The target was the sulfur relay protein TusB/DsrH from Gallaecimonas, or possibly one domain of it.

Target sequence: MSTLHIIANRQAFARAQELMEGCDAVLFQGDGCYQALDALPSLPCYWVAADARARALGSRCPEAVTAIDWPKVVALTLEYDKTVTW

The starting design was a 75-residue minibinder: GRIRFYFELESVELVYDRKREESLYAAYVRGVIEDGGEVRRFPFIFMIPESEDLDEALEEKMREWSAAMNAALNQ

Here is the predicted structure of the unmutated complex.
Amino acid sequence: MSTLHIIANRQAFARAQELMEGCDAVLFQGDGCYQALDALPSLPCYWVAADARARALGSRCPEAVTAIDWPKVVALTLEYDKTVTW
Amino acid sequence: GRIRFYFELESVELVYDRKREESLYAAYVRGVIEDGGEVRRFPFIFMIPESEDLDEALEEKMREWSAAMNAALNQ
């Protein structure tokens, strides 16, 4: 069972990290984009490009993070078995 | 036809995070996509810290995600 974890801030990441499994993925949104600049899990990682840009992070996307738009977010929620927002 | 997206609330349970010594509500919902008579459902879970007002936080998450999903699906 694969899960897309939605991370809106650092505290959400701390809560989700213990439950992440090898088939999962992580999407950073809102203030969660700041967490993506730190340590990342060994999983597919994404951030919402518009949210990063709104926080002046547009040129700072980490190499391990894929910047995506909302249509791709929708596609991701449908590709994984379930979605969890923290 | 226009695509409609909404959530159906299934259940809420309280789960304990032992490491952080805090409880969280796990609100189990289904995202529903209606497209020309066809209906798709997929699981969605809103985790809400017990320190927040459950009803208020759940309504806000459903509103935010429903708006985003409807906008993206109808582009």

The site centred on the target's last strand, K82 to T85, which paired with the binder's third strand through backbone hydrogen bonds. A largely nonpolar helical surface on the target, including W70, V73, V74 and L78, met the binder's helix and part of its sheet. Another target helix presented A14 and the charged R15 and E18 to a binder loop and nearby strands.

All structures and binding effects described here were computed, and none was measured. Each candidate carried one replacement in the incumbent, the best design up to that point, and was judged against it.

## Candidate 1: L24F

Binder L24, on the second strand, lay against target R15. Replacing it with phenylalanine was predicted to impair binding severely, and leucine stayed. The ring still met R15, and binder F42 gained a contact with target T77, so the contacts did not explain the decline. A rigid, larger side chain may have fitted this space poorly.

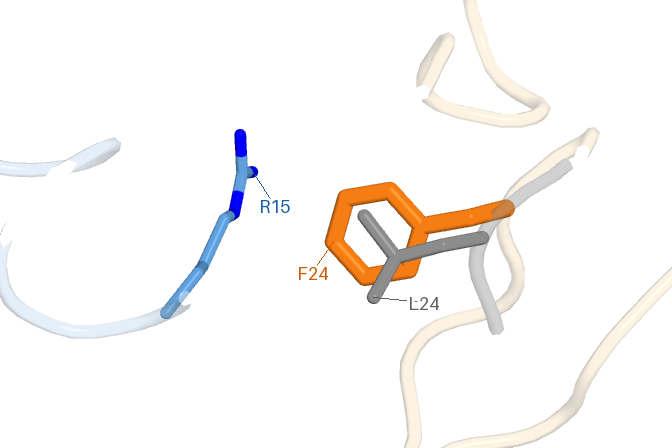
L24F beside target R15, with the old side chain in gray, the new one in orange and target residues in blue. In every panel, a dashed line is a polar contact in that particular model; the discussion ignores those that don't recur across predictions.

## Candidate 2: F42I

On the binder's third strand, F42 rested on target L78. With isoleucine there, the design was more likely to bind, by the model, and became the incumbent. I42 kept the L78 contact. Elsewhere, binder K61 gained a hydrogen bond to target T85, while binder I33 and M47 eased away from target L78 and V84, respectively. Isoleucine's branched shape favors strands, and it may have let the sheet settle better against the target.

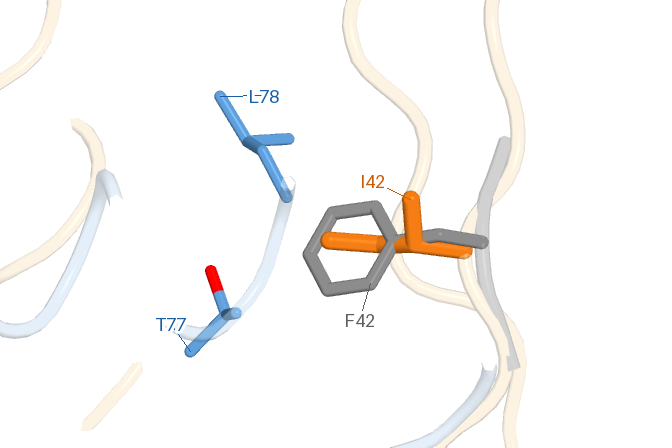
F42I with target T77 and L78.

## Candidate 3: F46W

Binder F46, in the pairing strand, contacted target T85 and was enlarged to tryptophan. The predicted effect was negative, so the incumbent stood. W46 only grazed T85, and neighbouring binder I45 lost its contact with target K82. The double ring was probably too bulky to sit where phenylalanine had.

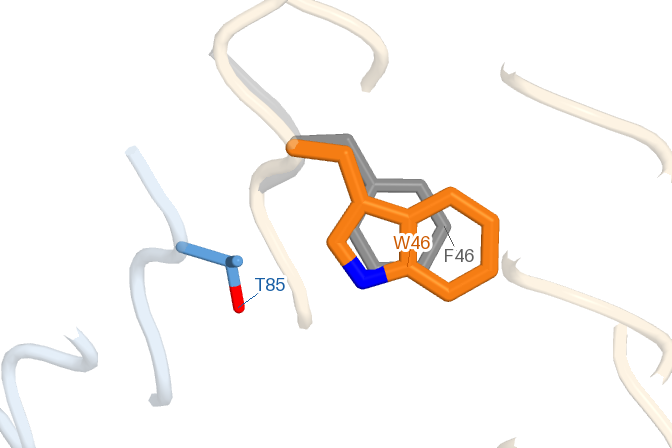
F46W next to target T85.

## Candidate 4: F46Y

Tyrosine came next at the same position, adding just a hydroxyl to the ring that lay over target T85. By the model, this design was far less likely to bind, and F46 remained. Y46 still met T85, but the hydrogen bonds from binder K61 to T85 and from binder R20 to the backbone of target A14 disappeared. Together with the tryptophan result, this suggested little room for extra bulk or polarity.

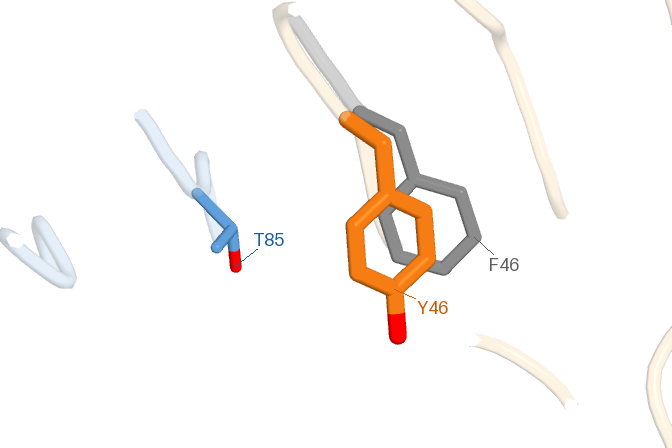
F46Y next to target T85.

## Candidate 5: R20Y

Binder loop residue R20 leaned on target A14 and R15, hydrogen-bonded to the A14 backbone and formed a salt bridge with target E18. Its replacement by tyrosine was predicted to impair binding and was not kept. Y20 preserved the packing with A14 and R15 but neither polar interaction. A new salt bridge between binder D17 and target R15 apparently did not make up the difference.

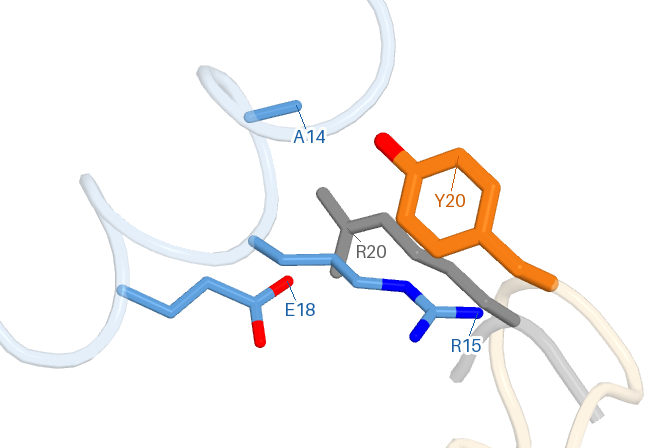
R20Y among target A14, R15 and E18.

## Candidate 6: I33V

I33, on the binder's second strand, by now only brushed target L78. Shortening it to valine had a negative predicted effect, and isoleucine was retained. V33 made no consistent contact with the target, and the other contacts were unchanged. So small a loss hardly explained the result, though the missing methyl group may have supported the binder's own fold.

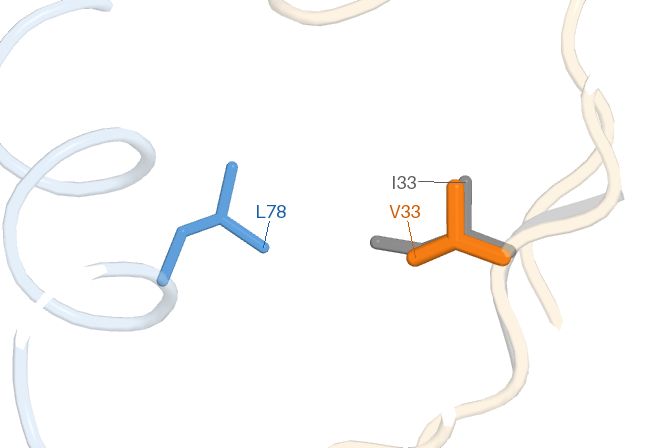
I33V near target L78.

## Candidate 7: L73H

Near the end of the binder's helix, L73 sat against target V74. Histidine made the design much less likely to bind, by the model, and was discarded. H73 had no stable partner on the target, and the hydrogen bonds from binder R20 to target A14 and binder K61 to target T85 were lost. Valine's side chain offered nothing for a polar ring to bond with, which probably made leucine the better match.

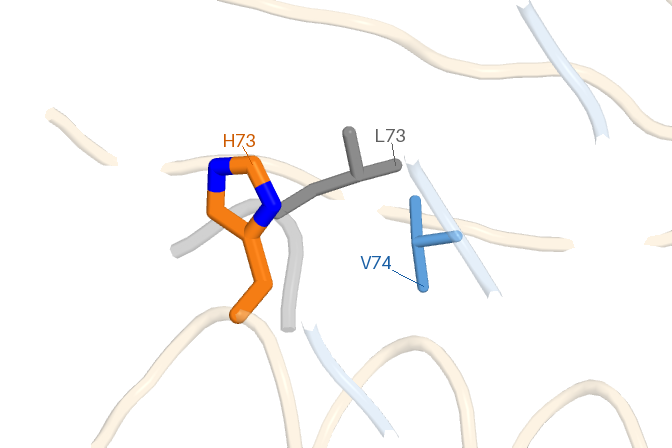
L73H with target V74.

## Candidate 8: P43A

Binder P43 touched target K82 and shared a backbone hydrogen bond with target T83. Alanine left predicted binding about the same, so the incumbent kept its proline. A43 made both interactions, suggesting that neither needed the proline ring. The bond between binder K61 and target T85 vanished here too, a reason not to blame the earlier declines on that bond alone.

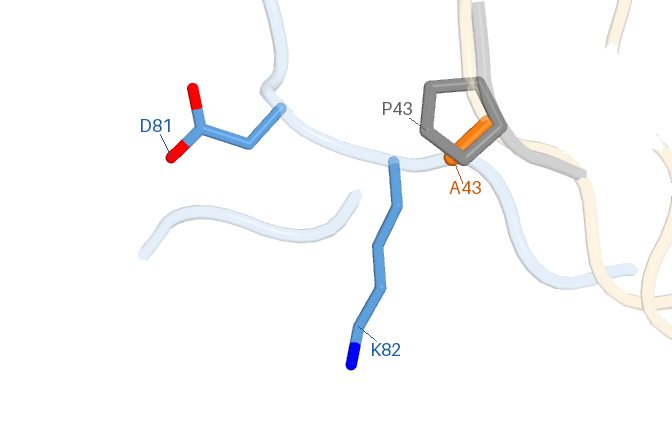
P43A alongside target D81 and K82.

## Candidate 9: D17L

D17, on the binder's first strand, held its negative charge close to that of target E18. Replacing it with leucine was predicted to improve binding, and the new incumbent carried D17L/F42I.

L17 nestled against target R15, E18 and L19, while binder R18 and K19 gained backbone hydrogen bonds to E18. In exchange, binder K19 and R20 lost their salt bridges to E18, and R20 gave up its bond to target A14 and approached the positive R15. The benefit plausibly came from removing the acid pair's repulsion, adding nonpolar contact and reseating the loop. Charged side chains such as R15 and E18 also offered hydrocarbon stems for a leucine to cover.

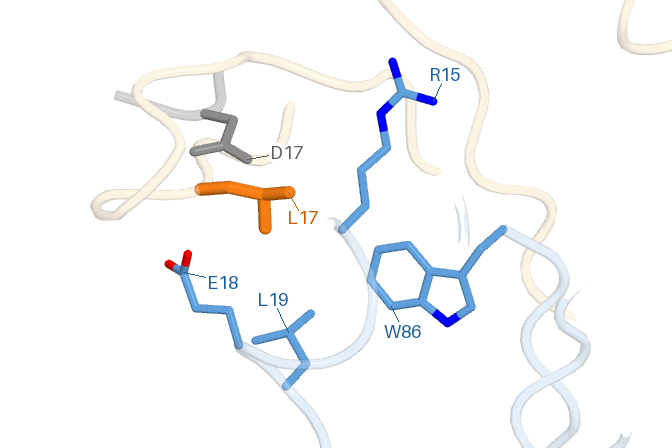
D17L with target R15, E18, L19 and W86.

## Candidate 10: R20K

Binder R20 now contacted target A14 and R15, with its charge near that of R15. The predicted effect of lysine was neutral, and arginine stayed. K20 kept A14 but lost both the contact and the charge clash with R15, changes that may have cancelled. Farther away, binder R40 settled onto target L78.

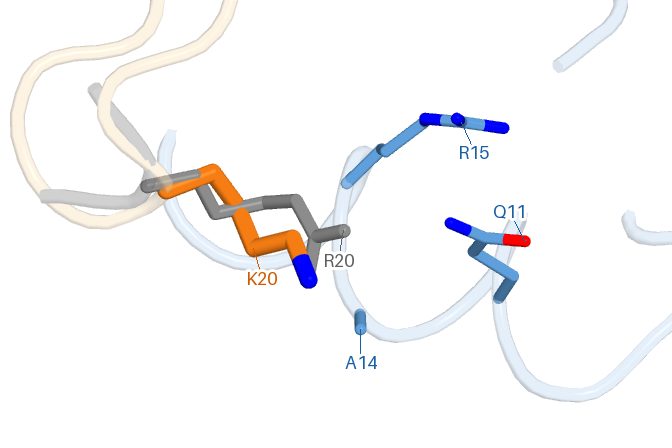
R20K near target Q11, A14 and R15.

## Candidate 11: W65E

From the binder's helix, W65 spanned target I6, W70, V73 and T85. Glutamate in its place was predicted to impair binding and was rejected. E65 made only glancing contact with target Q29 and T85. Binder I42 also lost a contact with target T77, and binder K61 its bond to T85. A smaller, charged side chain presumably could not cover this broad, mostly hydrophobic patch.

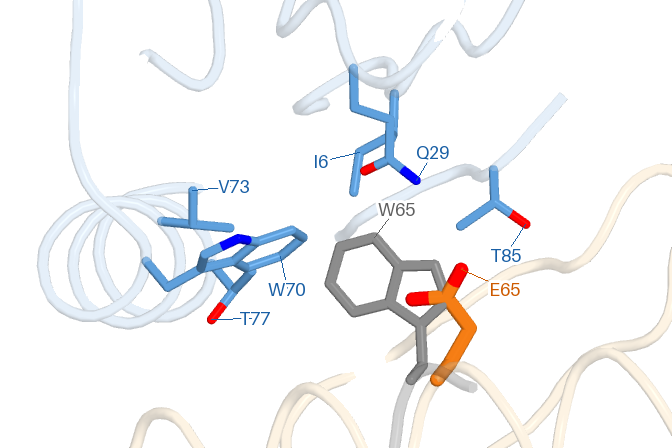
W65E amid target I6, Q29, W70, V73, T77 and T85.

## Candidate 12: R18Y

Binder R18, in the loop, reached target E18 through a backbone hydrogen bond. With tyrosine, the design was about as likely to bind as before, by the model, and the incumbent held. Y18 made the same bond. Because the interaction used the main chain, the identity of the side chain probably mattered little.

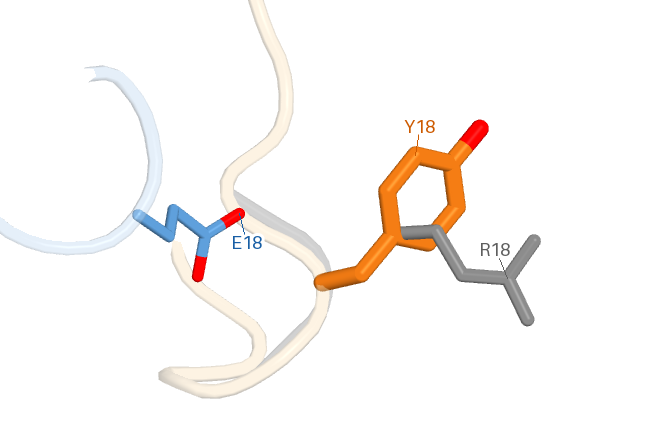
R18Y beside target E18.

## Candidate 13: R40A

R40, on the binder's third strand, skimmed target L78 and was trimmed to alanine. Predicted binding was essentially unchanged, and the replacement was not carried forward. A40 made a similarly faint contact, with no changes elsewhere, so the long, charged side chain seemed to contribute little.

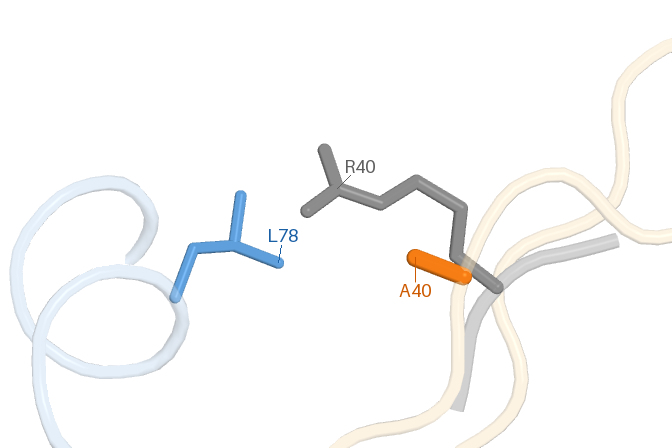
R40A near target L78.

## Candidate 14: A68F

Binder helix residue A68 faced and touched target W70. Enlarging it to phenylalanine was predicted neither to improve nor to impair binding, so alanine remained. F68 met the same tryptophan and found no further partner. There appeared to be room for a ring, but little to gain from one.

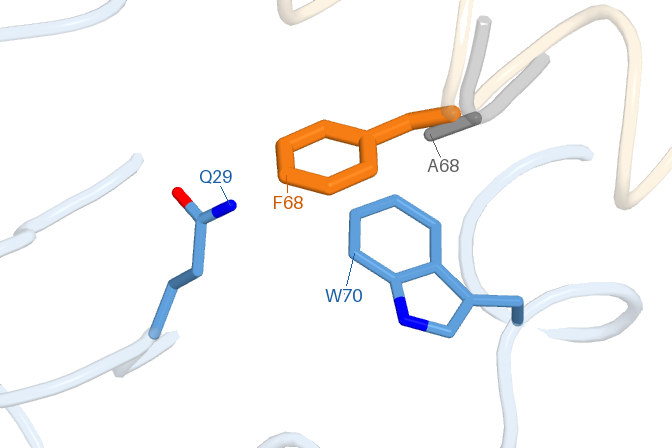
A68F with target Q29 and W70.

## Candidate 15: F44Y

In the binder's pairing strand, F44 lay against target T83. For tyrosine the predicted effect was negative, and phenylalanine was kept. Y44 retained T83 and added a hydrogen bond to target T77, but binder I42 lost its own contact with T77. The new bond may not have repaid that loss and the cost of stripping water from the hydroxyl.

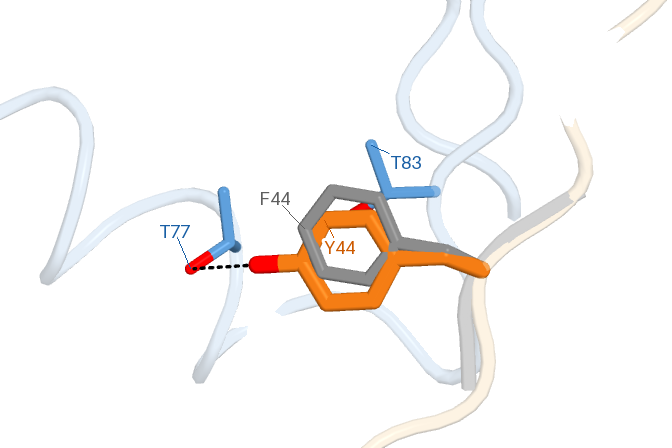
F44Y with target T77 and T83.

## Candidate 16: F46Y

Binder F46, still resting on target T85, was again replaced by tyrosine, this time with D17L present. Once more the change was predicted to impair binding severely, and it was dropped. Y46 stayed on T85, but binder K61 and W65 both lost their interactions with that residue, while W65 gained target T77. The repeat suggested a local difficulty in accommodating the hydroxyl, whichever residue occupied position 17.

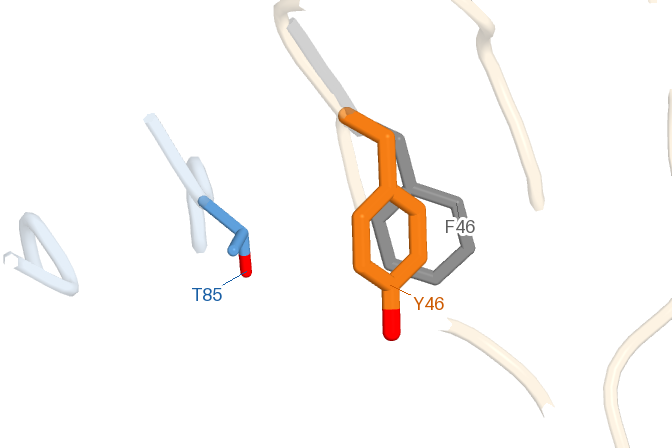
F46Y in the D17L/F42I design, next to target T85.

## The resulting design and the target's preferences

The best design overall was candidate 9, carrying D17L/F42I. By the model, it was far more likely to bind than the starting design, and its interface was predicted with confidence.

Final sequence: GRIRFYFELESVELVYLRKREESLYAAYVRGVIEDGGEVRRIPFIFMIPESEDLDEALEEKMREWSAAMNAALNQ

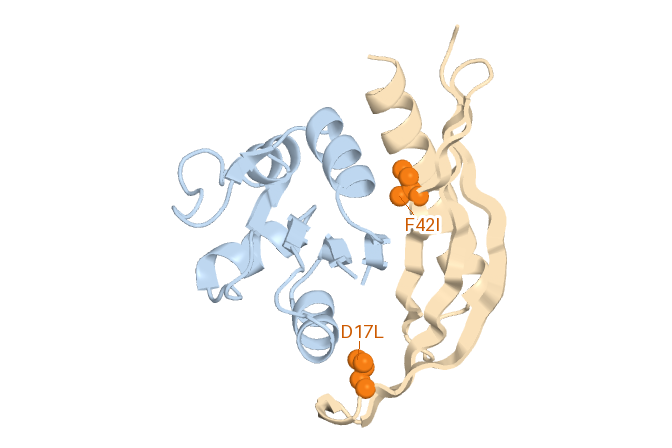
The whole final complex, with the target in pale blue, the binder in pale orange and the side chains changed by D17L/F42I as orange spheres.

The predictions favored a binder whose residues 43, 45 and 47 paired through their backbones with target T83 and T85, with closely fitting nonpolar side chains along that strand. Isoleucine was preferred to phenylalanine at binder position 42, against target T77 and L78, while phenylalanine was the best residue tried at 44 and 46. On the binder's helix, the large aromatic W65 and the aliphatic L73 suited the hydrophobic surface around target W70, V73 and V74. Near target R15 and E18, the predictions favored leucine at binder positions 17 and 24, and arginine or lysine at 20.

Binder positions 18, 40, 43 and 68 each tolerated the one replacement tried, without predicted gain. The predictions argued against an acid beside target E18, aromatic rings at binder positions 20 and 24, added hydroxyls at 44 and 46, a larger ring at 46, shortening I33, and polar or charged replacements for W65 and L73.